Antibody edits against a putative nuclease from Hyphomicrobiales

The target was a putative nuclease of a predicted toxin-antitoxin system from Hyphomicrobiales.

Target sequence: MRFVVDMNLSPVWTDVLRSDGHDAVHWQDLGPRHARDEEILTRAGEDSRVILTADLDFGEAVVRGRLTAPSVVQLRCGNVDPAEVGQAVLAALREAGGALAGGAVLTIDKDRSRMRRGQQSTSSTDPSDG

Starting antibody Fv, numbered sequentially along each chain: VH: EVKLHQSGAELVNPGASVKISCKAPGYSFAYHLTEWVKQRPGHGLEWIGEILPMLNIINYNEKFKDKATFTADTSSNTAYMQLSSLTSDDSAVYYCAKYSYRYWGQGTTVTVSS VL: DIELTQSPSSMYASLGERVTITCKASQDIYNSLNWFQQKPGKSPKTLIYHANKLADGVPSRFSGSGSGQDYSLIISSLEFEDMGIYYCLQDKKIGKTFGGGTKLELK

The two are predicted to dock like this:
């Protein structure tokens, strides 16, 4: 998968993601370090990158706005040290796979992960949207 | 200035093994990928593989998976690459690199005698 | 594997000239391209990362451009200290690959 790591996470997370075969970049290498969340959301959607973040702001924006891009992964593990949670996060991303598309919001805490979408309508019959 | 220190040059017989070290100064060694790169005269640069010590994640270039073995010692901030069953094709300069190739070791010349 | 085709393989240039070196990828690499300089007997030195970001301590006469499959390293005004071999590297995914190199010599 392709990711952008939010400013509230260490750049170390790019190496963690890359070590598991992902295309990862930290926001500090894409745009202004004090960019607003709206700018990061827009750029991630345009670049087809999933946002990895340590807070709920992006996921709430995707759900409330009914966005189809970007998808968001939110770390709610308490401690976001990659040495402690890195393996669990990588495992959750592998399990999610293609389901992490189309404006999905994956929340990872220390015990499990949960997925939400802004659009809960059953009008679509295509289950491939993840 | 070079921030990564590699072990010295090696002159070895065919069929032998060699272990190259890469010592990183500092406290973040385990948190960053250590990359290994081969440079033969006239052949440019080849990626051998990488190790992420804190998670013990190792990725080899398929070409080198039966040639190279990576280990790391976080207590000494040192990564290792062992090359086995050496042939003349293994004669090269070997580099380590870290922080997305921002820092490179000085290189280790391995010469396999014929 | 993603192949990188680097051009030219060698070139001569005069001091003060604008120099352009190209790197073409076999598939889209989404700006996951780095440029290095290597002088004889020395380790490679990073000039550009993420296609167009200048590494710390690198002179501003160096720049990178491009997207998709087509990337360039530009030296706006060649200095004597810029002689050496230049390489590109893609790091989009596992199975990282280097370009074949460009030897830059003083005319």
């Amino acid at each position: 998968m392709r990711f952008v790591v939010d400013m509230n996470l260490s750049p170390v997370w790019t190496d963690v993601l890359r070590s598991d075969g992902h295309d990862a970049v930290h926001w500090q290498d894409l745009g202004p370090r004090h960019a607003r969340d709206e700018e990061i959301l827009t750029r991630a959607g345009e670049d087809s990158r999933v946002i990895l973040t340590a807070d709920l702001d992006f996921g709430e924006a995707v759900v409330r706005g009914r966005l189809t891009a970007p998808s968001v992964v939110q770390l709610r593990c308490g401690n976001v040290d990659p040495a402690e949670v890195g393996q669990a996060v990588l495992a959750a991303l592998r399990e999610a796979g293609g389901a992490l598309a189309g404006g999905a919001v994956l929340t990872i805490d220390k015990d499990r992960s949960r997925m939400r979408r802004g659009q809960q309508s059953t009008s679509s019959t295509d289950p491939s949207d993840g | 200035e070079v921030k990564l220190h590699q072990s010295g040059a090696e002159l070895v017989n065919p069929g032998a093994s060699v272990k190259i070290s890469c010592k990183a100064p500092g406290y973040s060694f385990a948190y960053h990928l250590t990359e290994w790169v081969k440079q033969r005269p006239g052949h440019g640069l080849e990626w051998i593989g990488e190790i992420l010590p804190m998670l013990n994640i190792i990725n080899y270039n398929e070409k080198f998976k039966d040639k190279a073995t990576f280990t790391a010692d976080t207590s000494s901030n040192t990564a290792y690459m062992q090359l086995s069953s050496l042939t003349s094709d293994d004669s090269a300069v070997y580099y380590c690199a870290k922080y997305s190739y921002r820092y490179w070791g000085q290189g280790t010349t391995v010469t396999v005698s014929s | 594997d993603i192949e990188l085709t680097q051009s030219p393989s060698s070139m001569y240039a005069s001091l003060g000239e604008r120099v352009t070196i190209t790197c073409k990828a076999s598939q889209d690499i989404y700006n996951s391209l780095n440029w290095f300089q290597q002088k004889p007997g020395k380790s490679p030195k990073t000039l550009i990362y993420h296609a167009n970001k200048l590494a710390d301590g690198v002179p501003s006469r160096f720049s990178g451009s491009g997207s998709g499959q087509d990337y360039s390293l530009i030296i706006s005004s060649l200095e004597f200290e810029d002689m050496g071999i230049y390489y590109c590297l893609q790091d989009k995914k596992i199975g990282k690959t280097f370009g074949g190199g460009t030897k830059l010599e003083l005319k």

Nothing was measured in the lab; every structure and outcome here is a computed prediction.

1. Heavy L52F was a predicted regression from the current lead, the starting design. In CDR-H2, Leu52 lay against target Val16 and Ser19. Phenylalanine also reached Asp15, but heavy Leu55 came off target Gly86 and light His50 off target Leu30. The ring probably nudged the antibody out of register, and leucine stayed.

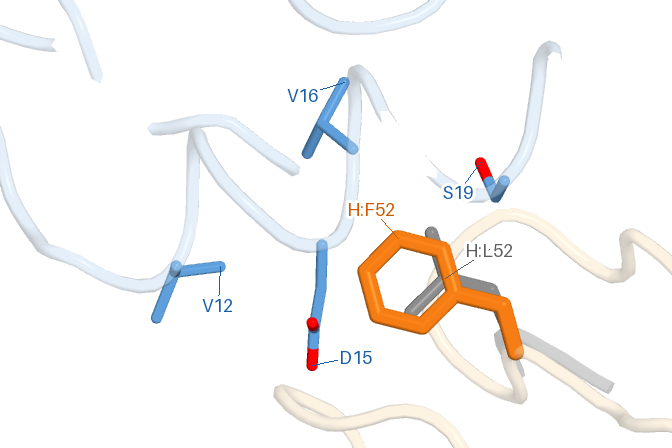
Heavy L52F, with the old side chain gray, the new one orange, and target Val12, Asp15, Val16 and Ser19 blue. Dashes in these pictures mark polar contacts in a single prediction; the text counts only contacts that most of the models share.

2. Heavy L55Q with light Y49Q, compared with the current lead, was predicted to reduce affinity sharply. Leu55, in CDR-H2, had nestled against target Val16, Gly86 and Gln87, while framework Tyr49 rested on target Asp29. The variant could not be placed reliably. Polar amides may have been poor substitutes for these packing side chains, though either edit could have been responsible. Both were dropped.

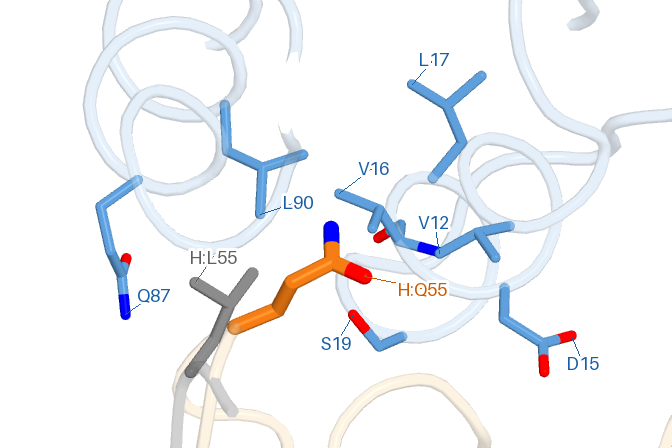
Heavy L55Q laid onto the earlier pose, near target Val16, Gln87 and Leu90.

3. For this binder, heavy L33F was predicted to hinder binding severely. Leu33, in CDR-H1, had packed against target Asp15 and made a backbone hydrogen bond to it. With phenylalanine no convincing complex emerged, suggesting too little room for a rigid ring beside that helix.

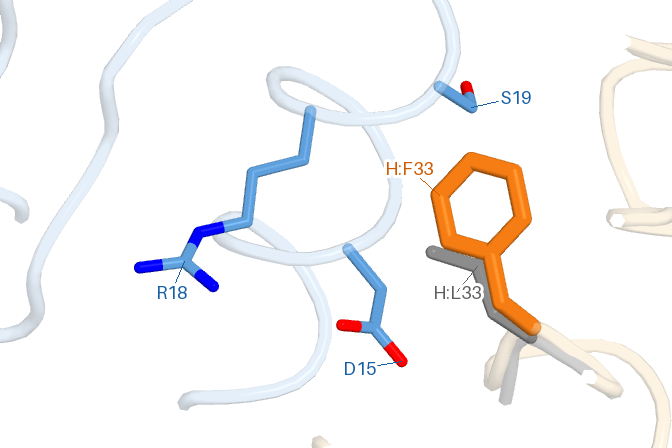
Heavy L33F superimposed on the earlier pose, with target Asp15, Arg18 and Ser19.

4. Heavy L33R came out as a large predicted regression from the current lead. Arginine might have paired with target Asp15, but it gave no dependable pose. Its long, charged side chain perhaps fitted badly where leucine had packed, with target Arg18 also nearby. Leu33 remained.

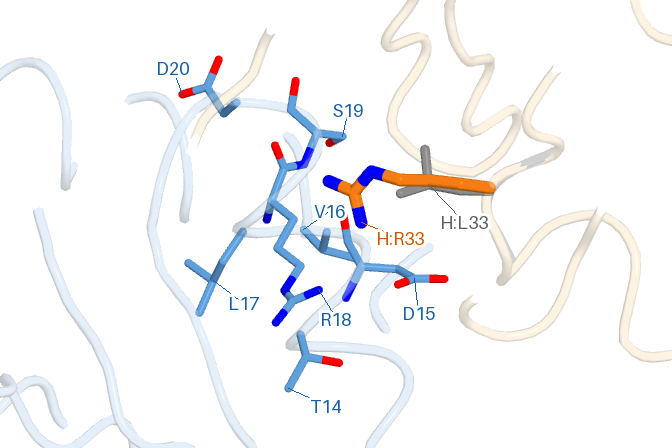
Heavy L33R laid onto the earlier pose, beside target Asp15, Arg18 and their neighbours.

5. Light Y30H with light K92G was predicted to enhance affinity over the current lead. In CDR-L1, Tyr30 had simply leaned on target Arg2; histidine kept that contact and added a hydrogen bond to Arg2 and a backbone one to target Arg49. In CDR-L3, Lys92 had packed on target Asp23, whereas glycine only grazed His22 and Asp23. Elsewhere, heavy His32 gained packing on target Val12 and a hydrogen bond to Asp15, while light Asp91 lost its salt bridge to target Arg18. The new hydrogen bonds plausibly outweighed the losses, but the edits could not be credited separately. Both were carried forward.

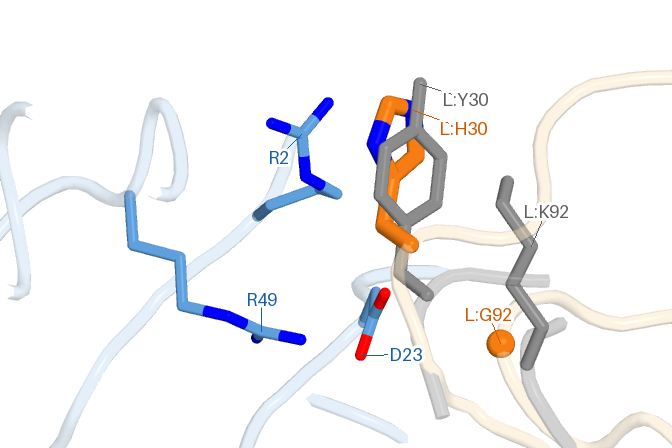
Light Y30H and K92G with target Arg2, Asp23 and Arg49.

6. For this binder, light H30S was expected to hinder binding. Serine still touched target Arg2, now with a backbone hydrogen bond, but lost histidine's link to Arg49. Heavy Tyr31 also let go of target Asp81 and Ala83. Serine was probably too small to engage both arginines, and His30 stayed.

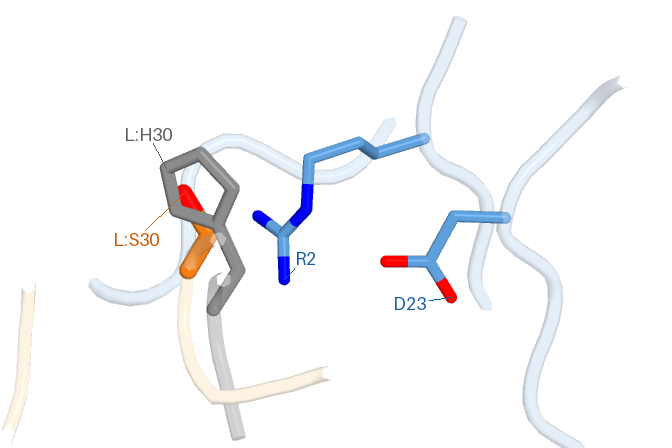
Light H30S beside target Arg2 and Asp23.

7. Light S32A brought essentially no predicted change from the current lead. This CDR-L1 serine had hydrogen-bonded to target Asp23, which alanine merely brushed. The bond apparently added little, as often happens when water can take its place. The edit was not kept.

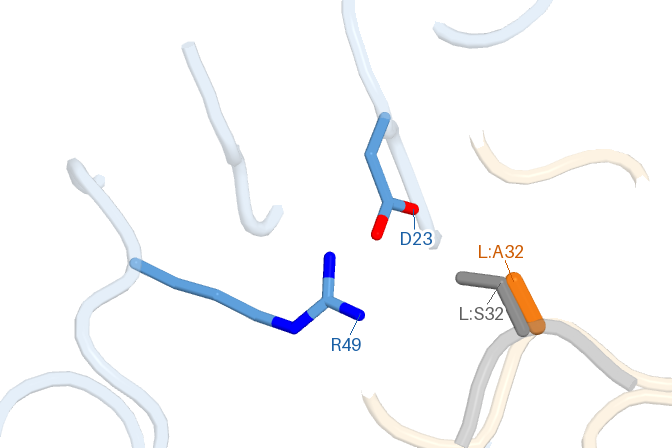
Light S32A with target Asp23 and Arg49.

8. Heavy Y31E, compared with the current lead, was predicted to enhance affinity. In CDR-H1, Tyr31 had packed on target Val12 and Ala83 and hydrogen-bonded to Asp81. Glutamate retained only the Val12 contact, so the contacts did not explain the gain, although the aromatic ring was evidently dispensable. Glu31 joined the current lead.

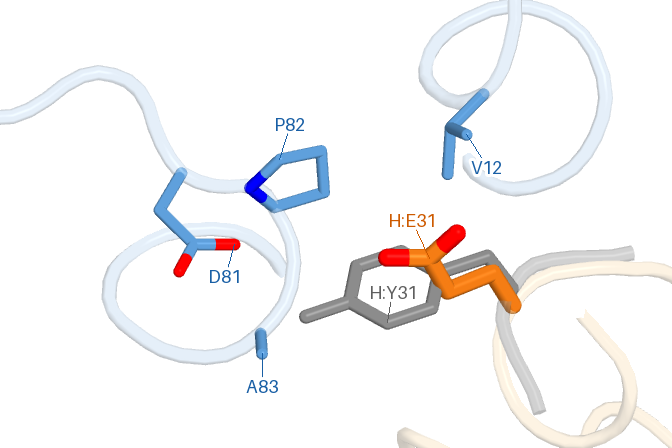
Heavy Y31E near target Val12, Asp81, Pro82 and Ala83.

9. Together, heavy L33N, heavy L55H and light Y49F were predicted to hinder binding greatly. They replaced the leucines facing target Asp15 and Val16 with more polar residues and took the hydroxyl off the tyrosine over target Asp29. No trustworthy arrangement was found. Losing heavy Leu33 was a plausible cause, given steps 3 and 4, but was not isolated. None was retained.

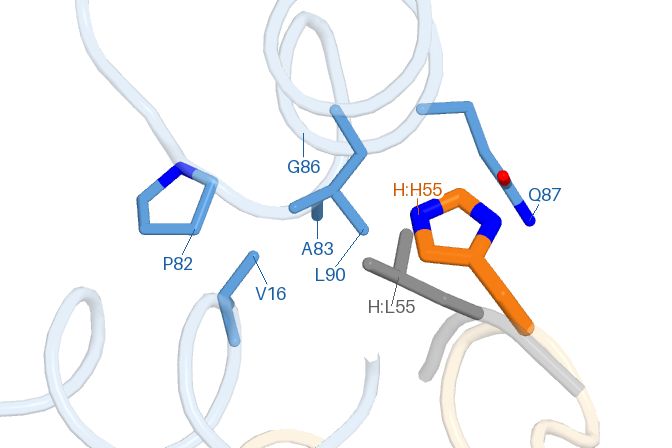
Heavy L55H laid onto the earlier pose, among target Val16, Gly86, Gln87 and Leu90.

10. Heavy L33K, light H30D and light K53F amounted to a steep predicted regression from the current lead. The edits removed the leucine on target Asp15, the histidine linking target Arg2 and Arg49, and a CDR-L2 lysine that by then rested on target Leu30. Aspartate near arginines and phenylalanine near leucine were chemically reasonable, yet the pose became uncertain. The damage could not be apportioned, and all three were discarded.

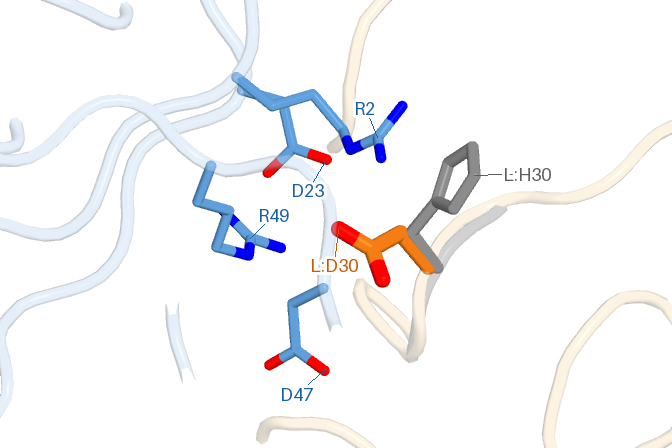
Light H30D superimposed on the earlier pose, with target Arg2, Asp23, Asp47 and Arg49.

11. Heavy L33T, compared with the current lead, was predicted to reduce affinity. Threonine preserved the backbone hydrogen bond to target Asp15 but no longer packed against it. This suggested that leucine's side chain contributed in its own right, filling a space that threonine could not. Leucine was kept.

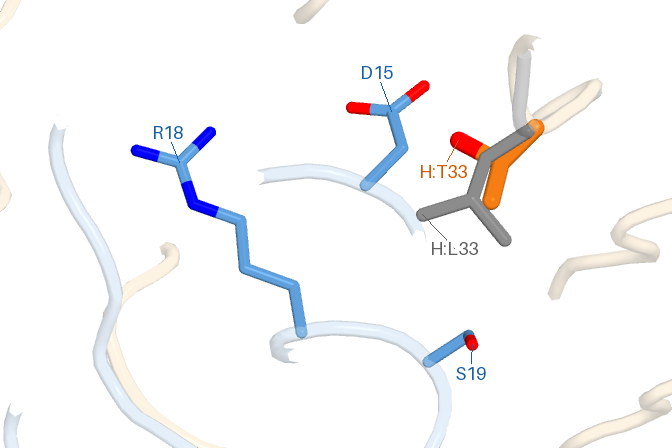
Heavy L33T facing target Asp15, Arg18 and Ser19.

12. For this binder, heavy L33F, E50D and S100D were predicted to hinder binding badly. Besides Leu33's hold on target Asp15, the set altered CDR-H2 Glu50, which skimmed target Arg18 and Ser19, and CDR-H3 Ser100, which hydrogen-bonded to Arg18. No credible pose resulted. L33F alone had done the same in step 3, so little could be learned about the aspartates. The current lead stood.

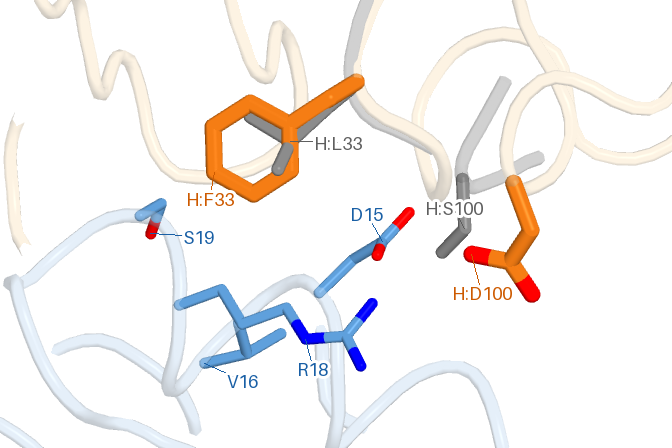
Heavy L33F and S100D laid onto the earlier pose, with target Asp15, Val16, Arg18 and Ser19.

13. Heavy Y99R left predicted binding about level with the current lead. Neither tyrosine nor arginine at this CDR-H3 position made lasting contact with the target, which probably explained why so large a chemical change mattered so little. Tyr99 stayed.

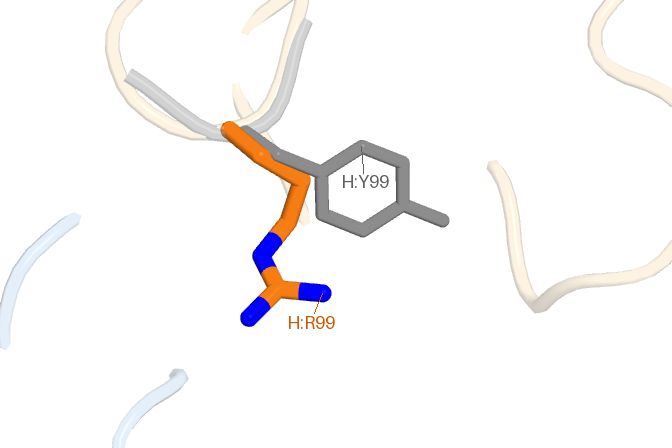
Heavy Y99R, with no target residue close enough to be drawn.

14. Heavy L55M, light Y49I and light D91N were predicted to enhance affinity over the current lead. Methionine kept leucine's packing on target Val16, Gly86 and Gln87 and the backbone hydrogen bond to Gln87, and also reached Leu90. Light Ile49 sat on target Asp29 as tyrosine had, and light Asn91, like the aspartate, scarcely met target Arg18. Light Ser32 gained a hydrogen bond to target Arg49, while heavy Glu31 came close to the like-charged target Asp81. Methionine's flexible, nonpolar reach was an attractive explanation, but it was never tested alone. All three were kept.

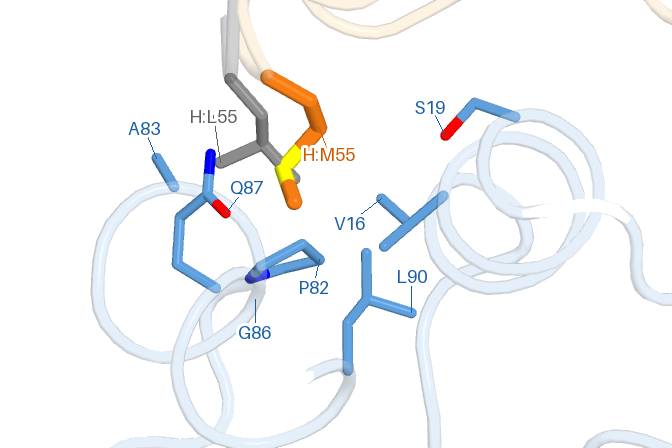
Heavy L55M against target Val16, Gly86, Gln87 and Leu90.

The design from step 14 was the best overall, with a confidently modelled interface and far better predicted binding than the start. It carried heavy Y31E and L55M and light Y30H, Y49I, D91N and K92G.

Final design: VH: EVKLHQSGAELVNPGASVKISCKAPGYSFAEHLTEWVKQRPGHGLEWIGEILPMMNIINYNEKFKDKATFTADTSSNTAYMQLSSLTSDDSAVYYCAKYSYRYWGQGTTVTVSS VL: DIELTQSPSSMYASLGERVTITCKASQDIHNSLNWFQQKPGKSPKTLIIHANKLADGVPSRFSGSGSGQDYSLIISSLEFEDMGIYYCLQNGKIGKTFGGGTKLELK

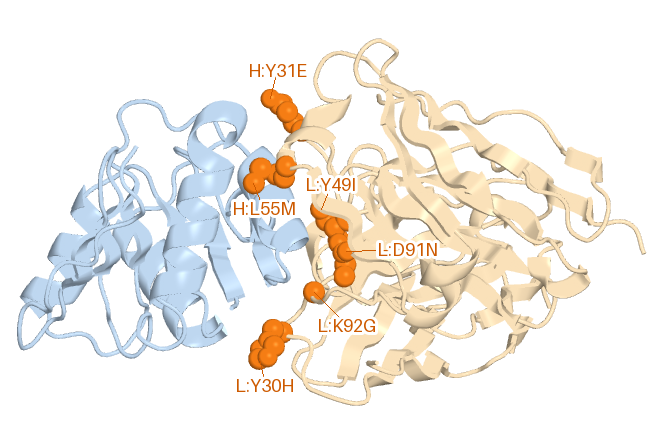
The final complex, with the target pale blue, the binder pale orange and side chains that differ from the start as orange spheres.

For this target, the predictions favored medium-sized, nonpolar side chains against the helical surface. The clearest case was leucine at heavy 33 on target Asp15, where larger, charged and smaller replacements all fared worse. Leucine was also preferred to phenylalanine at heavy 52, beside target Ser19. Heavy 55 suited leucine or methionine against target Val16, Gly86 and Gln87, with methionine extending to Leu90; glutamine and histidine appeared there only in unsuccessful combinations.

Among polar positions, the predictions favored histidine over serine at light 30, linking target Arg2 and Arg49, and glutamate over tyrosine at heavy 31. The final model also used heavy His32 on target Asp15, heavy Ser100 on Arg18 and heavy Arg102 on Asp29, though their individual worth was not established. Light 32 and heavy 99 tolerated the substitutions tried. The main things to avoid were aromatic bulk at heavy 33 and 52, and giving up heavy Leu33 for a charge that merely looked complementary.